# Side-chain edits in a nanobody against a flavin reductase like domain-containing protein

The target was a flavin reductase like domain-containing protein from Bacillales.

Target sequence: MIFKMNEQTARDNYKLLIGSVVPRPIAFVTSVSAEGVVNAAPFSYFNIVNNDPPMLMFSCGRHADGTLKDTARNILANQEFVVHVTDEDNIEAINHTSISAPAHISELTLAGLTAVPGTTVAVPRVQESPVAMECRLAQYVELGKFDAIIGEVLSFYVRDDLIHNGRIDISKLKPVSRLAGSSYSAIGRIFDLDRPVYEDQ

Starting nanobody, numbered sequentially rather than by an antibody scheme: QWQLVESGGGLVQAGGSLRLSCTASGFEVKDRNDGWYRQTAGNEREWVAFIFFDESELYADSVKGRFTISRDNAKNTVYLQMNSLKPEDTAVYYCAALVINRNRPSLYWGQGTPVTVSS

This is the structural model for those sequences.
Amino acid sequence: MIFKMNEQTARDNYKLLIGSVVPRPIAFVTSVSAEGVVNAAPFSYFNIVNNDPPMLMFSCGRHADGTLKDTARNILANQEFVVHVTDEDNIEAINHTSISAPAHISELTLAGLTAVPGTTVAVPRVQESPVAMECRLAQYVELGKFDAIIGEVLSFYVRDDLIHNGRIDISKLKPVSRLAGSSYSAIGRIFDLDRPVYEDQ
Amino acid sequence: QWQLVESGGGLVQAGGSLRLSCTASGFEVKDRNDGWYRQTAGNEREWVAFIFFDESELYADSVKGRFTISRDNAKNTVYLQMNSLKPEDTAVYYCAALVINRNRPSLYWGQGTPVTVSS
Repeated sequence: MIFKMNEQTARDNYKLLIGSVVPRPIAFVTSVSAEGVVNAAPFSYFNIVNNDPPMLMFSCGRHADGTLKDTARNILANQEFVVHVTDEDNIEAINHTSISAPAHISELTLAGLTAVPGTTVAVPRVQESPVAMECRLAQYVELGKFDAIIGEVLSFYVRDDLIHNGRIDISKLKPVSRLAGSSYSAIGRIFDLDRPVYEDQ
Repeated sequence: QWQLVESGGGLVQAGGSLRLSCTASGFEVKDRNDGWYRQTAGNEREWVAFIFFDESELYADSVKGRFTISRDNAKNTVYLQMNSLKPEDTAVYYCAALVINRNRPSLYWGQGTPVTVSS
């Protein structure tokens, strides 16, 4: 079948995108309000977008009335945030932070997650996440109902047992990814392919 | 080049009002996030109020209900209306703008305007 996106509803187009662009990595993002309230939420429109300097991007949706969500407002106010890896051990707590709560209520408290002070940015990291990347806002791109938020990674935390010779052990990390609907996936079969090399005679 | 110029500071009695203005000059940008900060001698600047590009407003607890931030995009000017002033509001007030140009944020500061509230 061939779908022309301007001949379908936004919801139909969304279903095609989230059903085919999978598995999606999850950014669990902390930010701090001007009053000092730690906000936390997961985002599945997320990836690495640069190596030098190291940069991440995630998309933050707006409320139905077009206003900014707390994560975006906090980042605009102080230009700092922390991105965490979601794993098999923390996914249930992280999913609980998706509850829509008043701005003066920290999602970390609701989910039973522990804030730990950052090293480089003023935004805390989450103790229950084995990887945390402290970011400074590098670019902010309005896309319409979503905004793309690009951060430069200033410091990187990883739990000592997950790293050996500068390499992260995927079998110990046990990352979780988002699928369509309410579905998630863990790491399945891992296999290696050599990079092909072009050879002239 | 962006420049921010504050005006409207001065001496006022407790219970009085002042209106601070911050006029931006330079390239016109669609999306601005404007704020006011204040600083007393020997202390770090503290946040007072923000207005974001979606027109939402945010206030520090110490000024809620007394101060109002507003923006006139046609004049490139941000205002801070300060009512029911207290001696504790005495500070140098700075405007700040996070200007997003070609998707890149840049933070600009004004020179500051002193406000003195006498008891």

All structures and outcomes here came from comparing predicted complexes, and none was measured.

## CDR2 and the target helix around R73

The first mutant carried F52Y and ranked far lower than the starting design. In CDR2 of the binder, F52 had rested against R73, L76 and A77 on a target helix, but with tyrosine there the nanobody could not be placed reliably. Tyrosine adds only a hydroxyl, which may have lacked room or a hydrogen-bond partner on this largely nonpolar patch. The starting design remained the parent sequence, the one on which the next edit was made.

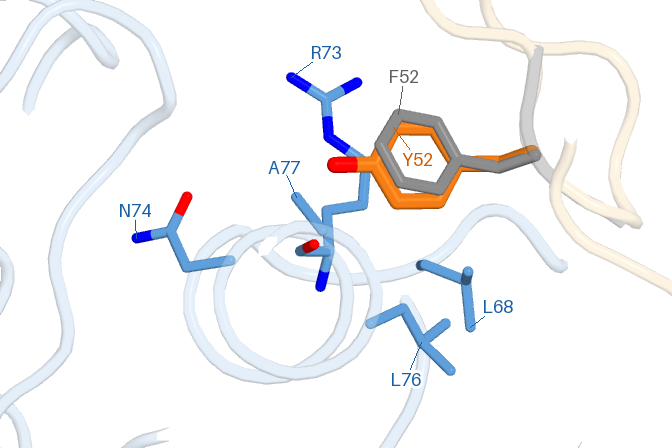
F52Y is overlaid on the parent pose near target R73, L76 and A77, with the old side chain in gray, the new one in orange and target residues in blue. Only one of the repeated predictions is pictured each time, with dashes for its possible hydrogen bonds; the description keeps to bonds found in a majority of the models.

With S56V, also in CDR2, predicted binding was much stronger. Serine had only grazed target R73, whereas valine settled against it, and binder D54 gained a salt bridge to the same arginine. Arginine has a hydrocarbon stem beneath its charged tip, so valine plausibly supported it in a position that suited D54.

Contacts shifted in the binder's CDR3 as well. R102 gained a backbone hydrogen bond to target Q139, while R104 lost its packing against Q139, and N103 lost its backbone hydrogen bond with target Y140 and its contact with V141. S56V became part of the parent sequence.

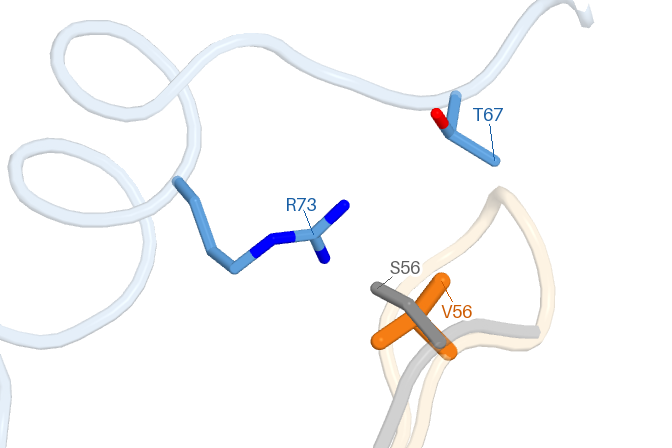
S56V is shown beside target T67 and R73.

Next came D54R in the same loop, and computed binding went down sharply. The aspartate had lain against target T67 and L68, hydrogen-bonded to the L68 backbone and formed the salt bridge with R73. No dependable arrangement emerged for the mutant. A long, positive side chain would be expected to repel R73 and to fit poorly where a short carboxylate had been, and the edit was dropped.

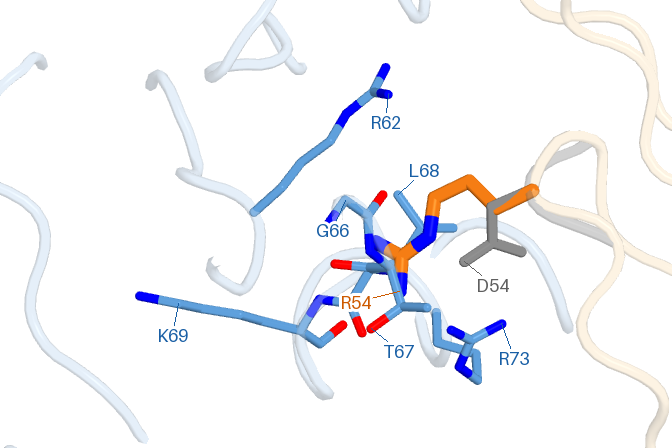
D54R is superimposed on the parent pose among target residues including T67, L68 and R73.

The V56W mutant scored far below the parent sequence. Valine had fitted against target R73, but the tryptophan version gave no trustworthy complex from which to read new contacts. The bulky indole probably crowded that arginine and its neighbours, which suggested that hydrophobicity helped here only within a size limit. Valine stayed.

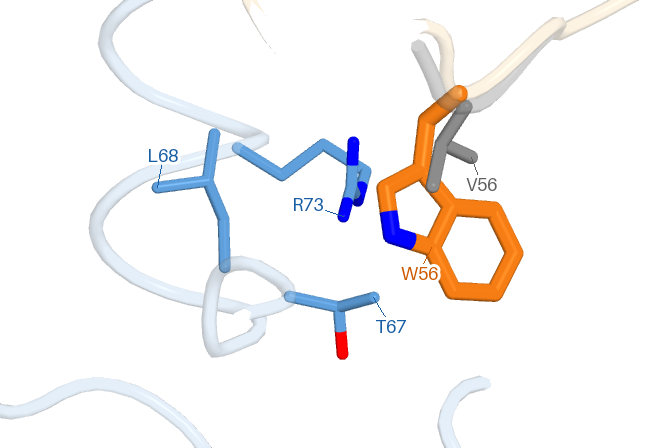
V56W is laid onto the parent pose next to target T67, L68 and R73.

F52D underperformed by a wide margin in silico. It removed the ring that had covered target R73, L76 and A77, and the position of the nanobody became uncertain. An acid near R73 might look attractive, but aspartate offers little nonpolar surface to leucine and alanine, and its charge is costly to remove from water. Those costs likely outweighed any attraction, and F52 was retained.

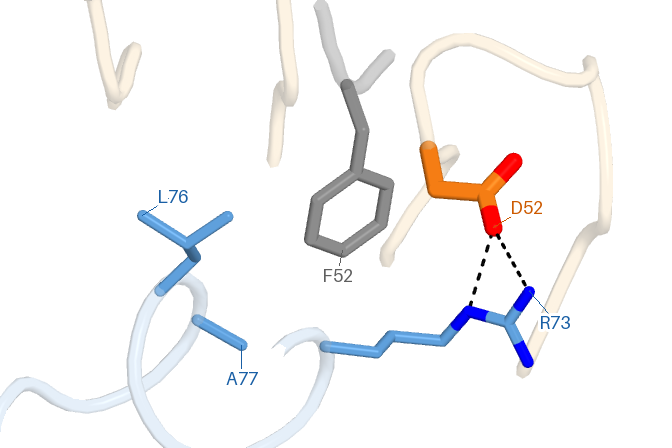
F52D appears with target R73, L76 and A77.

Predicted binding was also far weaker for D54S. Where aspartate had linked the target's L68 backbone and R73, serine left the complex without a well-defined geometry. Serine is small and can form hydrogen bonds, but it cannot make a salt bridge. This implied that the earlier arginine result involved more than bulk or repulsion, and that the carboxylate itself mattered. The parent sequence kept D54.

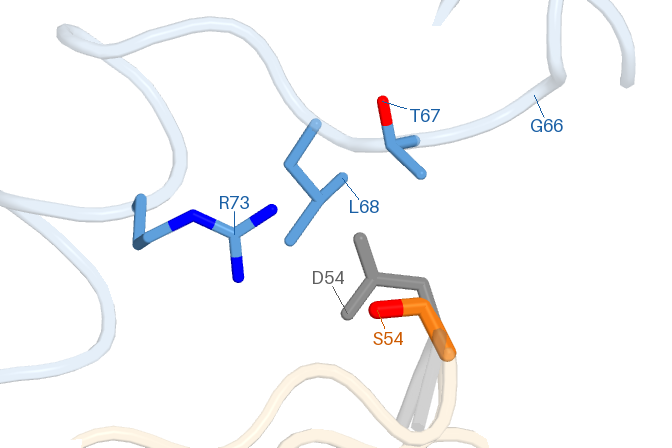
D54S is placed on the parent pose alongside target G66, T67, L68 and R73.

## CDR3 beside target L76 and the L137–Q139 strand

P105A, an edit in CDR3, ranked far below the parent sequence. The proline had sat against L137, A138 and Q139 on a target strand, and with alanine the prediction did not settle on a credible binding mode. Proline both supplies a nonpolar ring and restricts the backbone, so the edit may have cost contact surface, loop shape or both. It was not carried forward.

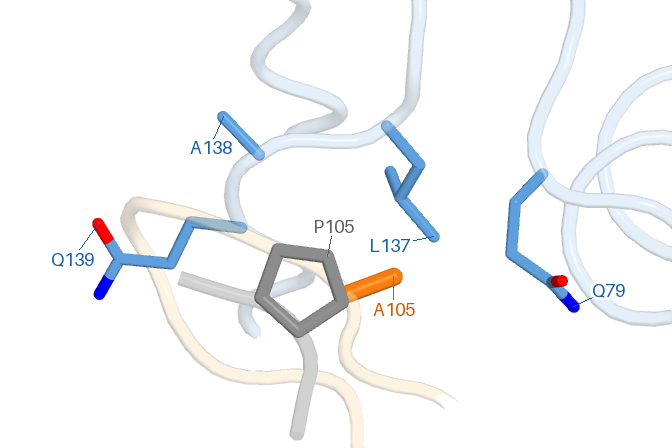
P105A is overlaid on the parent pose with target Q79, L137, A138 and Q139.

Computed binding went down with L98Q, also in CDR3, though less steeply. Leucine had contacted target L76 and Q79. Glutamine still touched L76 and added a hydrogen bond to its backbone, but no longer leaned on Q79. Elsewhere, binder V56 gained contact with target T67, while binder N33 lost its contact with L76 and binder F50 drew away from target A34 and A77. The new hydrogen bond apparently did not repay the lost packing, and leucine was kept.

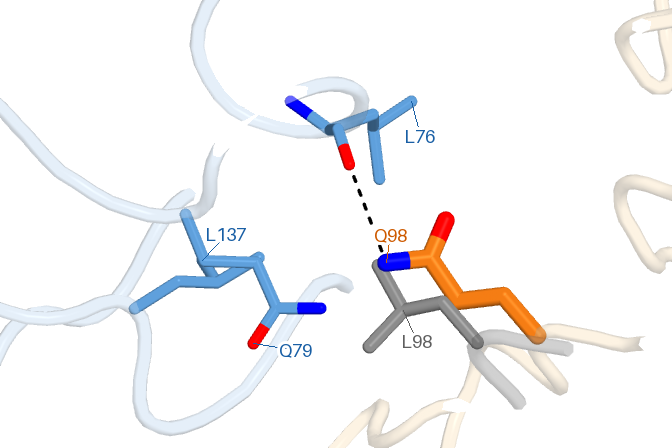
L98Q is drawn with target L76, Q79 and L137.

## The CDR2 tip and the surface around target L68

The D54G mutant fell far short of the parent sequence in silico. Glycine left no side chain to meet target T67 and L68 or to pair with R73, and the nanobody's placement was unreliable. Extra backbone flexibility may have contributed, but the simplest reading was that arginine, serine and glycine all lacked the same negative charge. D54 again stayed.

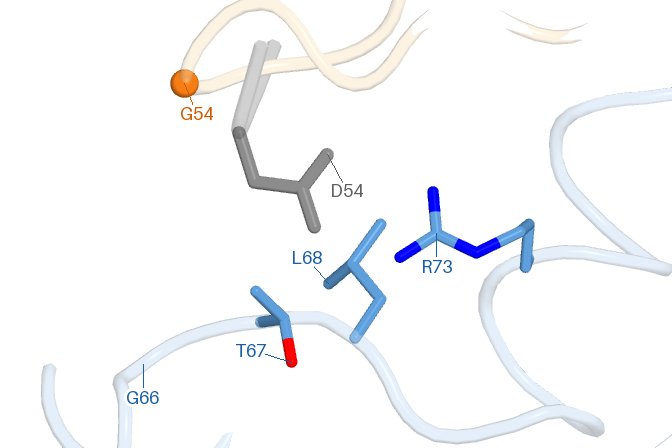
D54G is superimposed on the parent pose near target G66, T67, L68 and R73.

For F52E, predicted binding was much weaker. Glutamate reaches farther than aspartate, yet it too yielded no convincing complex in place of the ring that had spanned target R73, L76 and A77. Together with the tyrosine result, this pointed to a site that preferred a wholly nonpolar side chain despite the nearby positive charge. The edit was discarded.

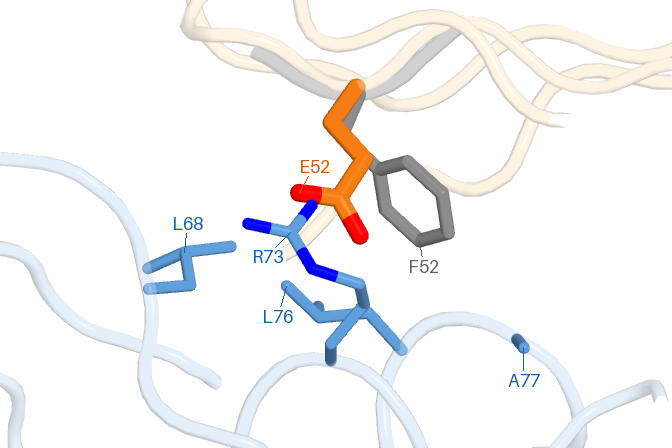
F52E is laid onto the parent pose beside target L68, R73, L76 and A77.

At the neighbouring CDR2 position, F53Y scored far below the parent sequence. F53 had nestled among target L68, L76, Y140 and E142, where a loop, a helix and a strand came together. The tyrosine complex was too uncertain for its contacts to be interpreted. A ring enclosed in this way may have had no space for an added hydroxyl, and phenylalanine remained.

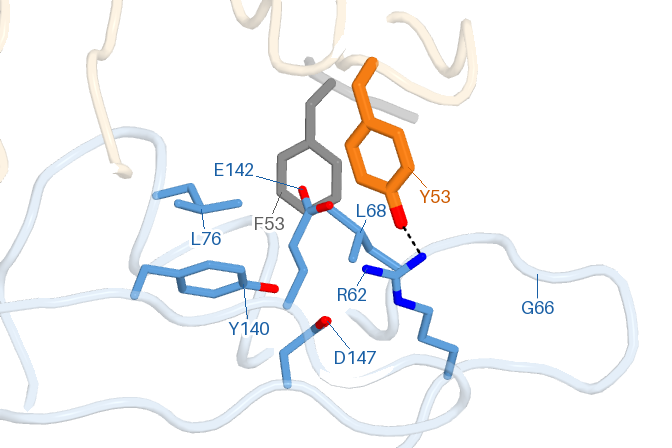
F53Y is shown among target residues including R62, L68, L76, Y140 and E142.

## CDR1 facing target L76 and E142

N33T, in CDR1, outperformed the parent sequence by a large margin in silico. Asparagine had rested against target L76, which threonine only brushed, so the local contacts did not explain the gain. Farther away, binder V56 picked up target T67, and binder N103 recovered both its backbone-to-backbone hydrogen bond with target Y140 and its contact with V141. Binder R102 gave up its hydrogen bond to Q139. The compact, branched threonine may have let the surrounding loops seat differently. N33T joined S56V in the parent sequence.

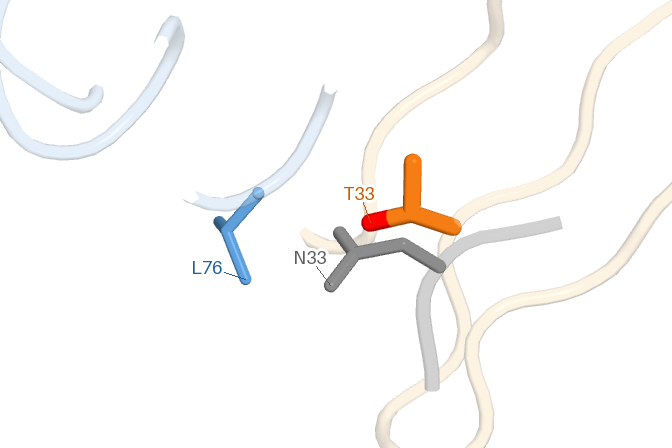
N33T appears next to target L76.

Computed binding went up with D31T, another CDR1 edit. Aspartate had held a negative charge close to target E142, whereas threonine formed a hydrogen bond to that glutamate. Binder F53 also gained contact with target R62. Exchanging a repulsion for a favorable polar contact was the likely benefit, although this mutant could not separate the removal of the charge from the addition of the bond. The edit was carried forward.

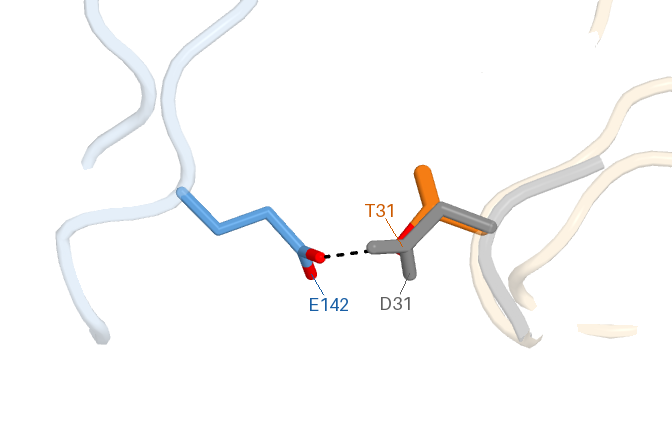
D31T is drawn with target E142.

## CDR2 and CDR3 near target T67 and A138

V56Q ranked lower than the updated parent sequence. In place of valine's nonpolar contact with target R73, glutamine lay against T67 and hydrogen-bonded to both R73 and the L68 backbone. Binder D54, however, lost its salt bridge to R73. Glutamine seemed to compete for the partners of D54, showing how a side chain can look well connected while the interface as a whole loses out. Valine was retained.

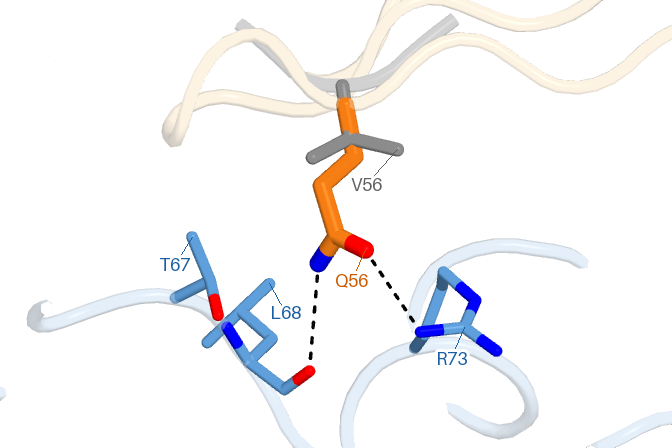
V56Q is shown with target T67, L68 and R73.

With R104T in CDR3, predicted binding was essentially unchanged. Arginine had made only glancing contact with target A138 and Q139, and threonine merely skimmed A138. Neither side chain appeared to contribute much, which would explain why a large change in size and charge mattered so little. The parent sequence kept R104.

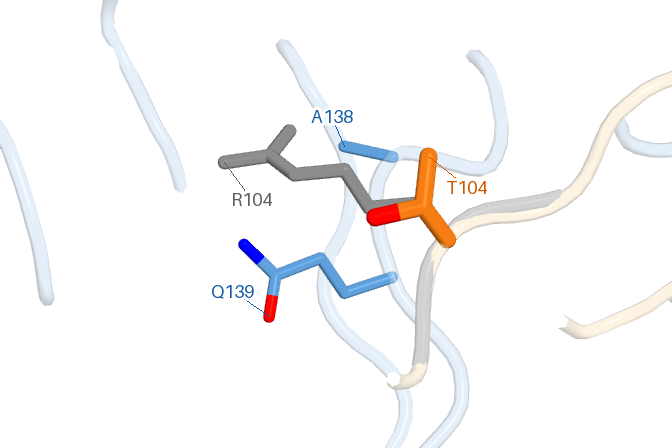
R104T appears beside target A138 and Q139.

## The whole interface

The best design overall combined D31T, N33T and S56V. It ranked far higher than the starting nanobody, and its interface was predicted with confidence.

Final sequence: QWQLVESGGGLVQAGGSLRLSCTASGFEVKTRTDGWYRQTAGNEREWVAFIFFDEVELYADSVKGRFTISRDNAKNTVYLQMNSLKPEDTAVYYCAALVINRNRPSLYWGQGTPVTVSS

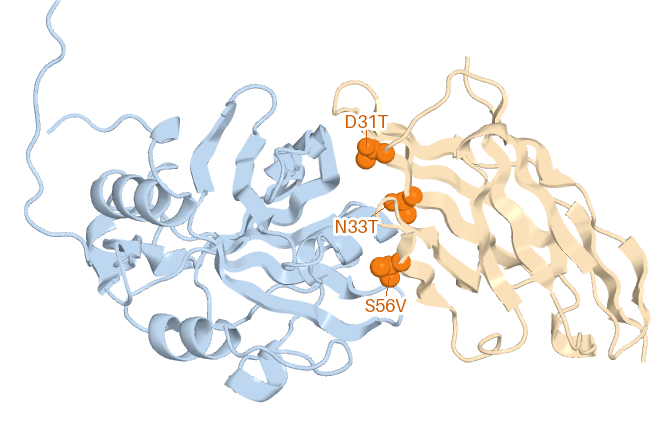
The whole final complex is shown with the target in pale blue, the binder in pale orange and the side chains that differ from the start as orange spheres.

Against this target, the predictions favored a closely fitted CDR2. Phenylalanine at binder position 52 covered the target helix, and another at 53 lodged among target R62, L68, L76, Y140 and E142. Position 54 called for aspartate to engage target R73 and the L68 backbone, with a small nonpolar side chain, valine, at 56. In CDR1, the neutral hydrogen-bond donor threonine was preferred at 31, opposite target E142, and threonine also suited 33, perhaps indirectly.

In CDR3, the predictions favored leucine at 98 against target L76 and Q79, and proline at 105 against L137 and A138, while 104 tolerated threonine. Binder I100 and N103 met the target strand at Y140, W47 touched target A34 and E35, and F50 touched A34 and A77, but these binder positions were never varied.

The changes to avoid, by these predictions, were a hydroxyl on the ring at 52 or 53, an acid at 31 or 52, loss of the carboxylate at 54 or the proline at 105, and a bulky side chain at 56. They also argued against glutamine at 56 or 98, where new hydrogen bonds came at the expense of an existing salt bridge or nonpolar packing.